# Mutating a nanobody against a bacterial helix-turn-helix protein

The target is a bacterial helix-turn-helix domain-containing protein, and the sequence here may be just one of its domains. The site spans several strands and the neighbouring helices and loops.

Target sequence: MILEEIMSGESLYLEFKRDIPDKSEKYMKTVVAFANGSGGRIVFGIEDRTHEVIGIEQESVFRVMDGITTAICDSCTPMITPIVSMASITDKIVIIVTIQVGGQRPYYITAKGKENGTYIRVSGTTRPADPFVL

The binder is a 119-residue nanobody, which starts as: QVQLQESGGGLVQAGGSLRLSCAASGSISSFFQVGWYRQAPGKLRELVAAILTEDKTLYADSVKGRFTISRDNAKNTVYLQMNSLKAEDTAVYYCNATDTLTIQPDHYWGQGTQVTVSS

In silico complex, binder last:
């Protein structure tokens, strides 16, 4: 069940965000890390400490989904095309961003360059990585 | 495996109406959701309407008040009623079914149905 998976917490393949950060870089590190690793999902609308389902405002959902898609497509080298979907949980809407494993590693945040923009997923955390050892 | 078949597209004058159907075959969980997407030539596929679990519905601003999404669970069919059609609604319309029982949703796409709105 999707709610039970949320209550199990963040992992190598799963990251929570309470809301959409003003700066897309805050979630872009994890996008790149999933592409460099084994893939994964970012779920927006979940409180990361308590796992409470907060949700995204219903009138904003389509705009937010489009914004996330555009931000990811434009911000990563090589290009990452996410799968962006939504789900209703406890009468609240969350946005699920699925990143498939990348075939052209290393992936990095374009604006930071390869050396400073490469990240990997370690258990439930996103960490800087050396692109030359991926 | 789930298969989706869209139907109901065609040519219609501006201001007219069409009703699209998305029929599912195979086994779909009771917690699936369906979205209607459209794609015009040279543009990205955009989500225009969705019906979620518990029949919660969402619409893009460009279609609110004109399009209505509904579901008939007995027939495993989702409908998109499109009224007051405009030239900018011209596109191939696709349905997508998403099984959201887990955090790893399965996605299923139909083949698409063409909607052409003439002036």

All structures are computer models, and each effect on binding is predicted from them rather than measured. Each candidate is made from the baseline, the best design so far, and compared with it. Mutations are always in the binder, and numbering runs sequentially along each chain, without an antibody scheme.

## 1. L52P

L52, in CDR2, rests against target M86, S88 and I93. The binder with L52P is predicted to be a far weaker hit than the baseline.

No reliable bound arrangement emerges. Proline shortens the side chain, removes the backbone NH and constrains the loop, any of which could spoil the fit to the target strand.

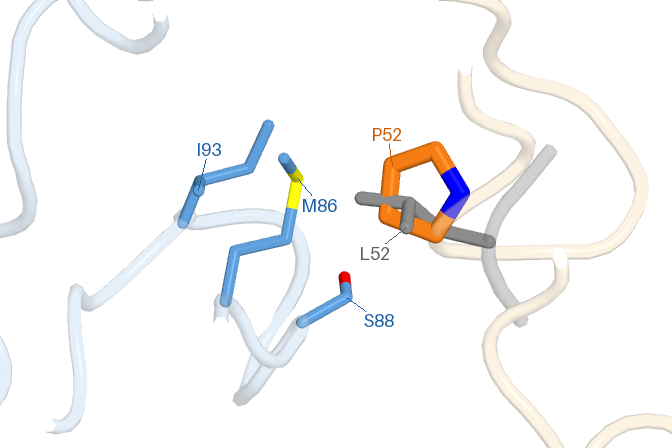
L52P beside target M86, S88 and I93, with the old side chain gray, the new one orange and target residues blue. In every panel, a dashed line is a polar contact in that particular model; the discussion ignores those that don't recur across predictions.

## 2. A50L

A50, in CDR2, only grazes target F62 and M86. If A50L is made, the binder is expected to bind far worse.

The candidate cannot be placed with confidence. Although these neighbours are hydrophobic, there is probably too little room for leucine.

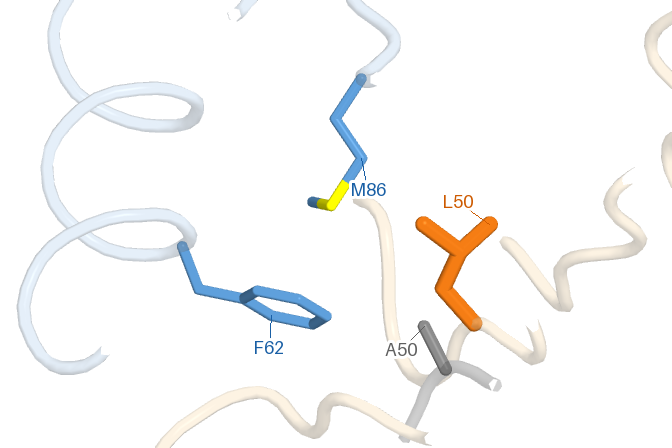
A50L with target F62 and M86.

## 3. Q33M/T53L/Y59D

Q33, in CDR1, hydrogen-bonds to the backbone of target M86, while T53 and Y59 in CDR2 brush target S88 and F62, respectively. The predicted outcome of Q33M/T53L/Y59D is a greatly destabilized complex.

There is no trustworthy pose to inspect. Methionine cannot replace glutamine's amide as a hydrogen-bond partner, which makes it a suspect, but the three effects cannot be separated.

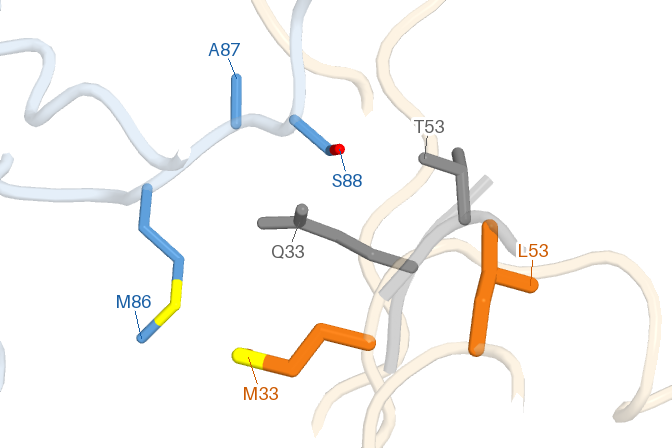
Q33M and T53L with target M86, A87 and S88.

## 4. L52V

This mutation shortens L52, which lies against target M86, S88 and I93. With L52V, the predicted strength of the interaction is essentially undisturbed, and the starting design remains the baseline.

Of those partners, valine keeps only M86. Binder Q33 and P105 gain packing on target M86 and I96, respectively, while binder T57 loses its backbone hydrogen bond to target Q58. A smaller hydrophobic residue seems acceptable, perhaps because gains offset losses.

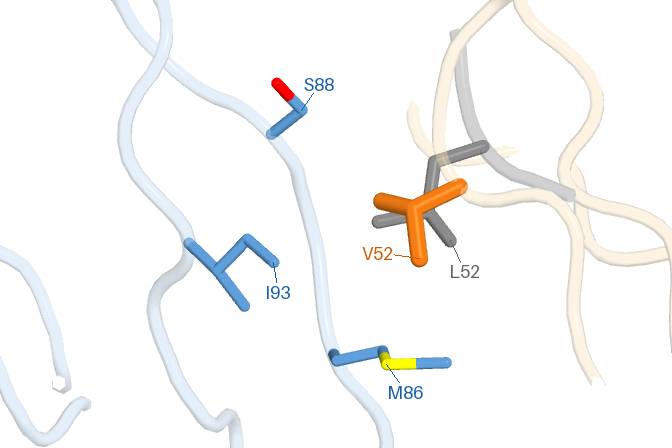
L52V with target M86, S88 and I93.

## 5. T102A

T102, in CDR3, makes only glancing contact with target I2 and E5. The prediction for T102A is a gain of affinity, and it becomes the baseline.

The binder shifts, and A102 and T100 form backbone hydrogen bonds to target R41. Binder T53 bonds to the backbone of target S88, and binder Q33 meets target S85. In exchange, binder L101 and I103 lose backbone bonds to target I2 and E5, and binder L52 leaves target I93. The smaller side chain probably lets the loop, and with it the whole binder, settle differently.

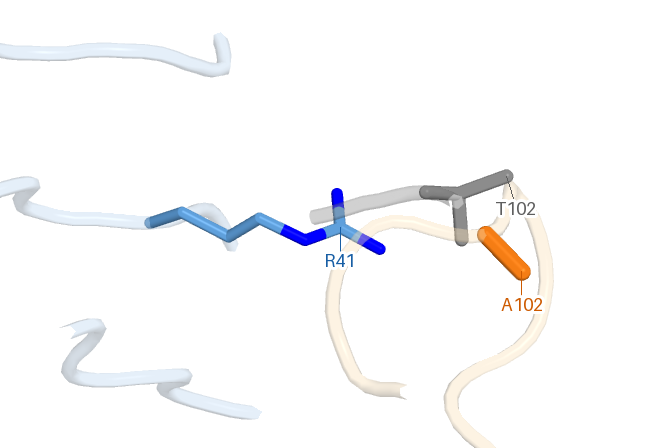
T102A with target R41, the old binder superposed on the new pose.

## 6. F32Y

F32, in CDR1, sits against target A87. F32Y is predicted to be beneficial for binding and is carried forward.

Tyrosine packs against target I2. No hydrogen bond to the target appears for its hydroxyl, so the benefit may come from how the ring sits on this hydrophobic surface.

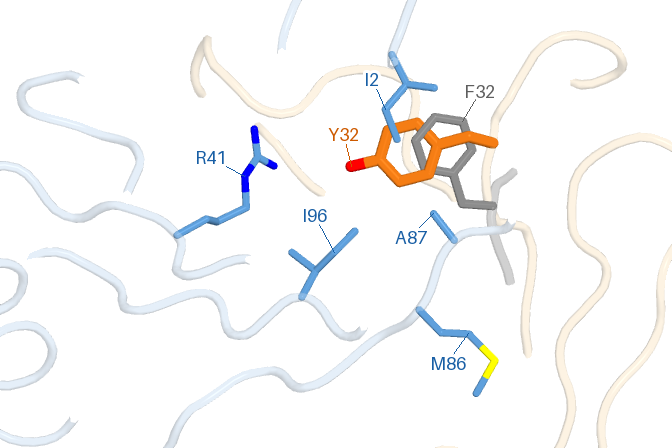
F32Y with target I2, R41, M86, A87 and I96.

## 7. T100H/Q104G/H107Q

In CDR3, T100 hydrogen-bonds to target E5 and, through backbone, to target R41. Q104 skims target S38, and H107 lies against target I83 and T98, hydrogen-bonding to the latter. The binder with T100H/Q104G/H107Q is a stronger predicted hit and becomes the baseline.

H100 both bonds to and packs against target E5, Q107 keeps the bond to target T98, and G104 has no persistent contact. Binder L101 gains target L14, while binder K56 loses its salt bridge to target D91. Histidine's broader surface or glycine's flexibility could help, but neither is tested alone.

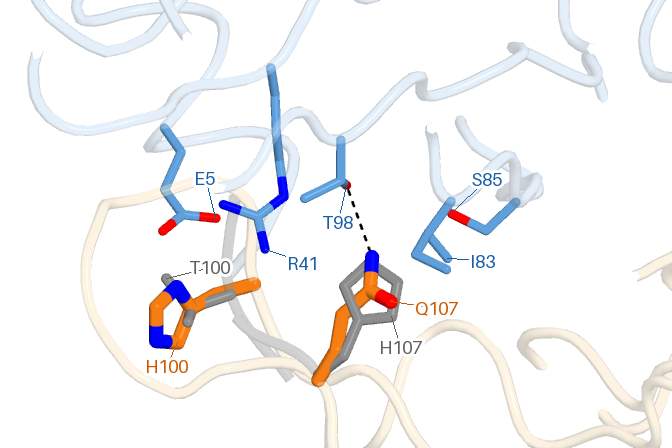
T100H and H107Q with target E5, R41, I83, S85 and T98.

## 8. Y32W/L58H/L101N

Binder Y32 now touches target I2, A87 and I96, and L58 in CDR2 covers target Q58, F62 and M86. L101 in CDR3 nestles among target I2, E5, I6, L14, V43 and I96, with backbone bonds to target E5 and R41. If Y32W/L58H/L101N is made, binding is expected to be far worse.

No convincing complex emerges. Putting polar groups in place of two leucines on largely hydrophobic surfaces is a plausible cause, though tryptophan's bulk may contribute.

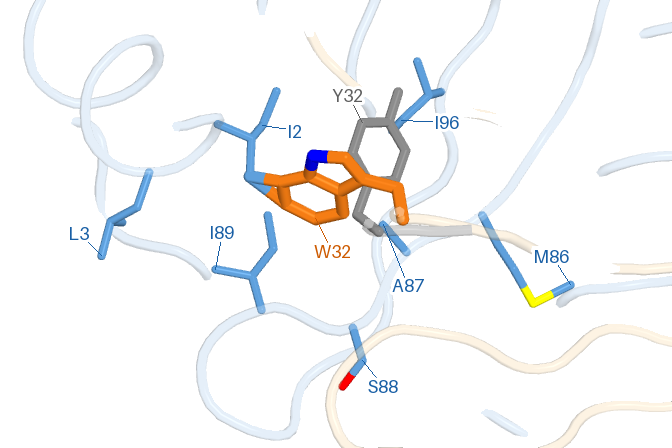
Y32W with target I2, L3, M86, A87, S88, I89 and I96.

## 9. K56T

K56, in CDR2, hydrogen-bonds to target Q58 and lies along target I93. The computed outcome of K56T is a strongly destabilized complex.

Threonine holds no steady contact. The bond from binder Q33 to the target M86 backbone also goes, as does packing of framework L44 on target T69. A short, branched side chain probably cannot span the gap that lysine crosses.

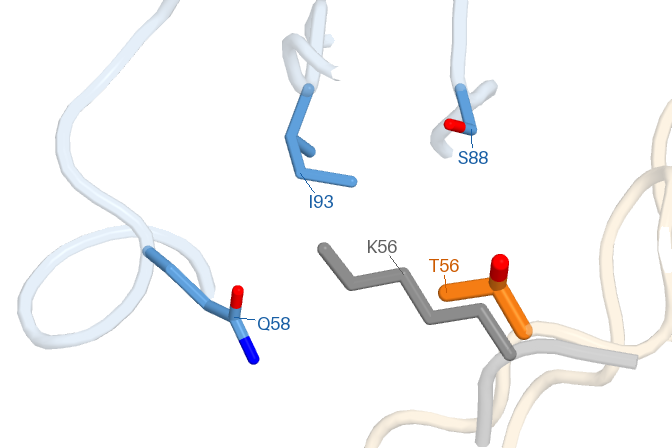
K56T with target Q58, S88 and I93.

## 10. Q33R

Binder Q33 rests on target S85 and bonds to the backbone of target M86. Due to Q33R, the modelled interaction is severely undermined.

The candidate finds no dependable pose. This time position 33 changes alone, which suggests that the target strand suits a neutral amide and cannot accommodate the longer, charged arginine.

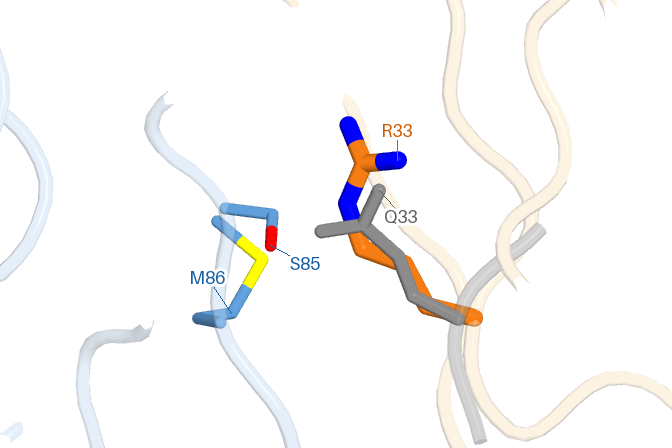
Q33R with target S85 and M86.

## 11. A102Y

A102, in CDR3, contributes a backbone hydrogen bond to target R41. For A102Y, the prediction is a large loss of affinity.

That bond survives, and contacts even appear between binder Q33, K56 and H100 and target M86, D91 and S85, respectively. However, framework Y37 loses its bond to the target V84 backbone, and framework L44 leaves target T69 and C73. Accommodating a bulky ring in CDR3 may loosen the framework side of the interface.

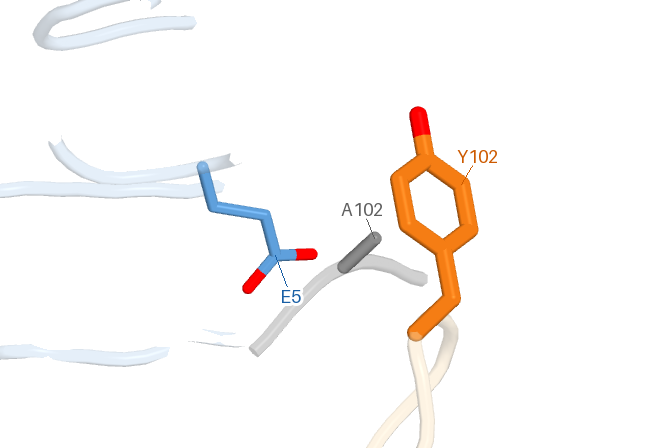
A102Y with target E5.

## 12. K56Q

Binder K56 still bonds to target Q58 and leans on target I93. K56Q is predicted to be detrimental to binding, though less so than K56T.

Glutamine hydrogen-bonds to target Q58 and S88, and binder H100 picks up target M1, but the packing on target I93 is gone. Both replacements lack that packing and the positive charge, so lysine's long aliphatic stem, its charge near target D91, or both may matter.

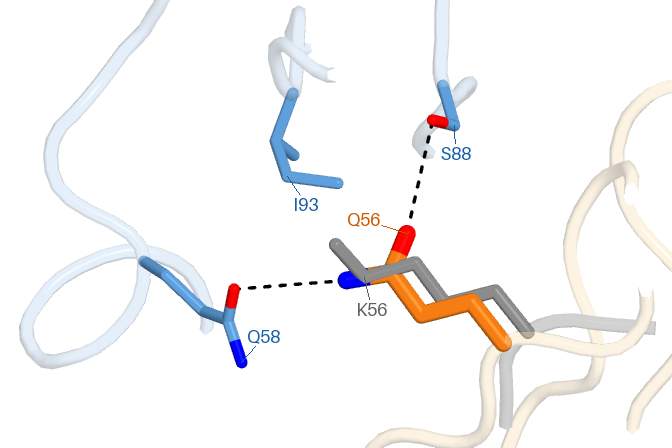
K56Q with target Q58, S88 and I93.

## 13. A102S/I103K

In CDR3, A102 has its backbone bond to target R41, and I103 lies against target Y13. The binder with A102S/I103K is predicted to be a stronger hit and becomes the baseline.

S102 bonds to target E5 through both side chain and backbone, and packs against target E5 and L14. K103 only brushes target E5 and Y13. Binder G104 gains a backbone bond to target R41, and binder Y37 and P105 meet target I83 and G39, respectively. Binder H100 and L101 stop packing on target E5, and binder D106 loses its salt bridge to target R41.

Serine's small hydroxyl plausibly suits the glutamate, and lysine may add favorable charge nearby, but the credit belongs to the pair.

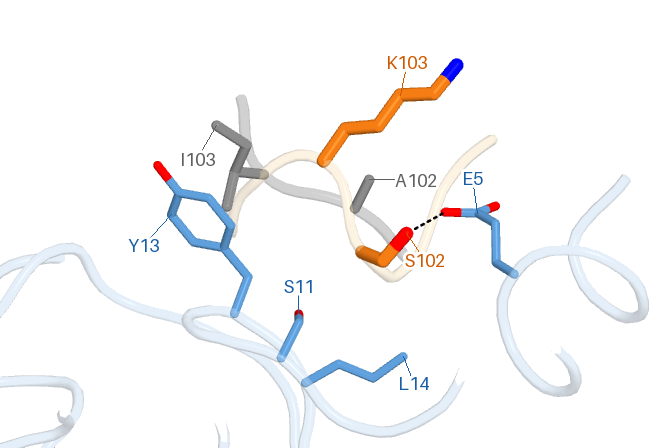
A102S/I103K with target E5, S11, Y13 and L14.

## 14. L52Q

Binder L52 now lies across target M86, A87 and S88. If L52Q is made, the binder is expected to bind far worse.

It cannot be positioned reliably. Since valine is tolerated in an earlier baseline while proline and glutamine fare badly, this position seems to need a nonpolar side chain that does not constrain the backbone.

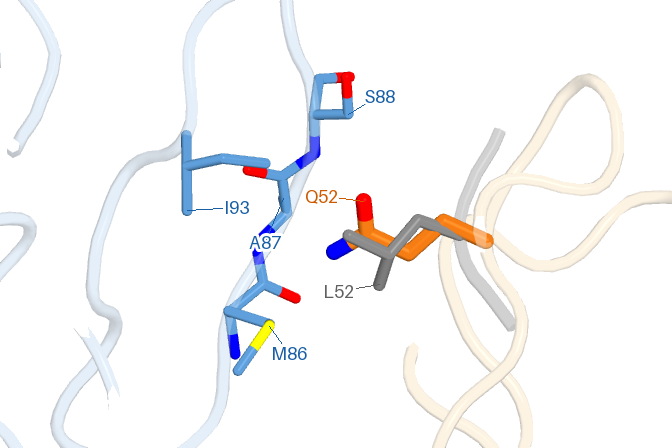
L52Q with target M86, A87, S88 and I93, the variant superposed on the earlier design's pose.

## 15. Y59R

Y59, in CDR2, scarcely reaches target F62. Y59R leaves the predicted stability of the complex about unchanged and is not carried forward.

Arginine makes the same marginal contact, suggesting a peripheral position. That does not clear Y59D in candidate 3, since aspartate differs in both length and charge.

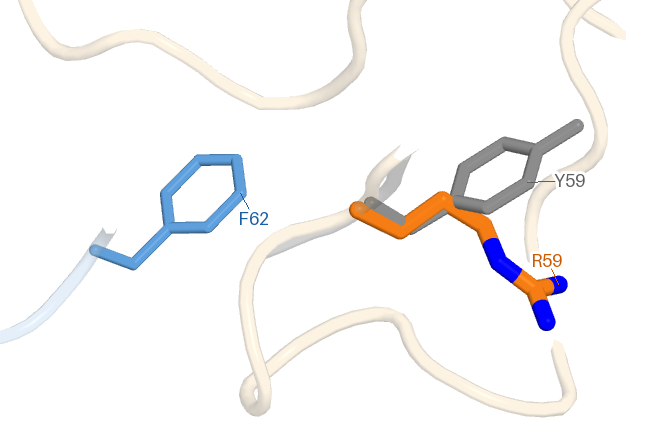
Y59R with target F62.

## 16. L101Q/D106R

In CDR3, L101 sits among target I2, I6, V43 and I96, with backbone bonds to target E5 and R41. Binder D106 also makes a backbone bond to target R41. Due to L101Q/D106R, the predicted interaction is badly undermined.

The pose shifts, leaving Q101 just grazing target R41 and R106 without a stable partner. Framework Y37 loses target I83 and V84, and framework L44 loses target C73, although binder Q33, K56 and T57 gain contacts with target M86, D91 and Q58, respectively. Losing the hydrophobic anchor is a likely cause, but repulsion between the new arginine and target R41 could also contribute.

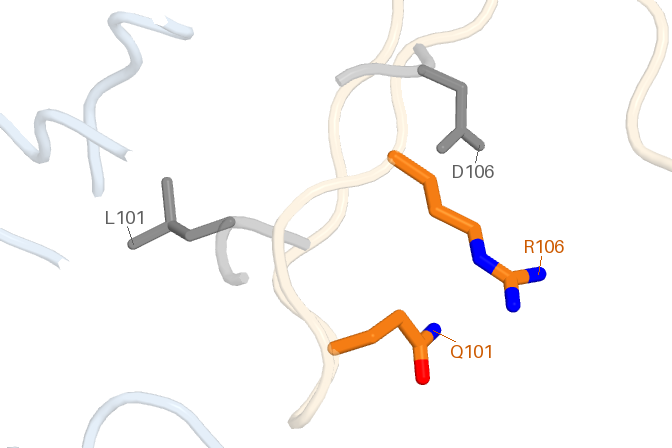
L101Q/D106R, with the old binder superposed on the new pose and no target residue drawn.

## What this target wants from a binder

The best design is candidate 13, which carries F32Y/T100H/T102S/I103K/Q104G/H107Q relative to the start. It is predicted to bind far better than the starting design, and its interface is modelled with confidence.

Final sequence: QVQLQESGGGLVQAGGSLRLSCAASGSISSFYQVGWYRQAPGKLRELVAAILTEDKTLYADSVKGRFTISRDNAKNTVYLQMNSLKAEDTAVYYCNATDHLSKGPDQYWGQGTQVTVSS

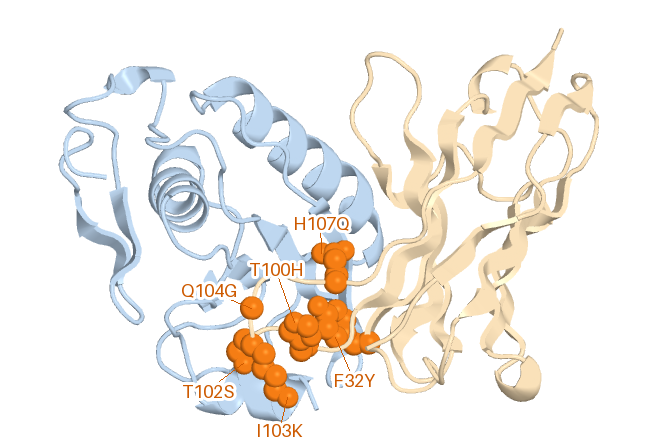
The final complex, with the target pale blue, the binder pale orange and side chains that differ from the start as orange spheres.

In CDR3, the predictions favor leucine at 101 against target I2, I6, V43 and I96, although its replacements are only tested alongside other mutations. They favor a small residue at 102, either alanine or, together with K103, serine. Much of this loop's grip comes from backbone hydrogen bonds to target E5 and R41, so its shape probably matters as much as its side chains.

Along the target strand from I83 to S88, the models favor tyrosine at binder position 32, glutamine at 33 to bond with the target backbone, and an aliphatic residue at 52. Lysine is preferred at 56, where it reaches target Q58 and I93. Binder L47, L58 and A60 cover target F62, while framework Y37 and W109 meet target I83 and framework L44 meets target C73, though none of these is mutated alone.

The predictions argue against bulk at binder positions 50 and 102, proline or glutamine at 52, arginine at 33, shorter side chains at 56 and, less directly, polar residues at 101. They also favor judging the interface as a whole, since a candidate can gain contacts in its loops, lose them along the framework, and be predicted to bind far worse.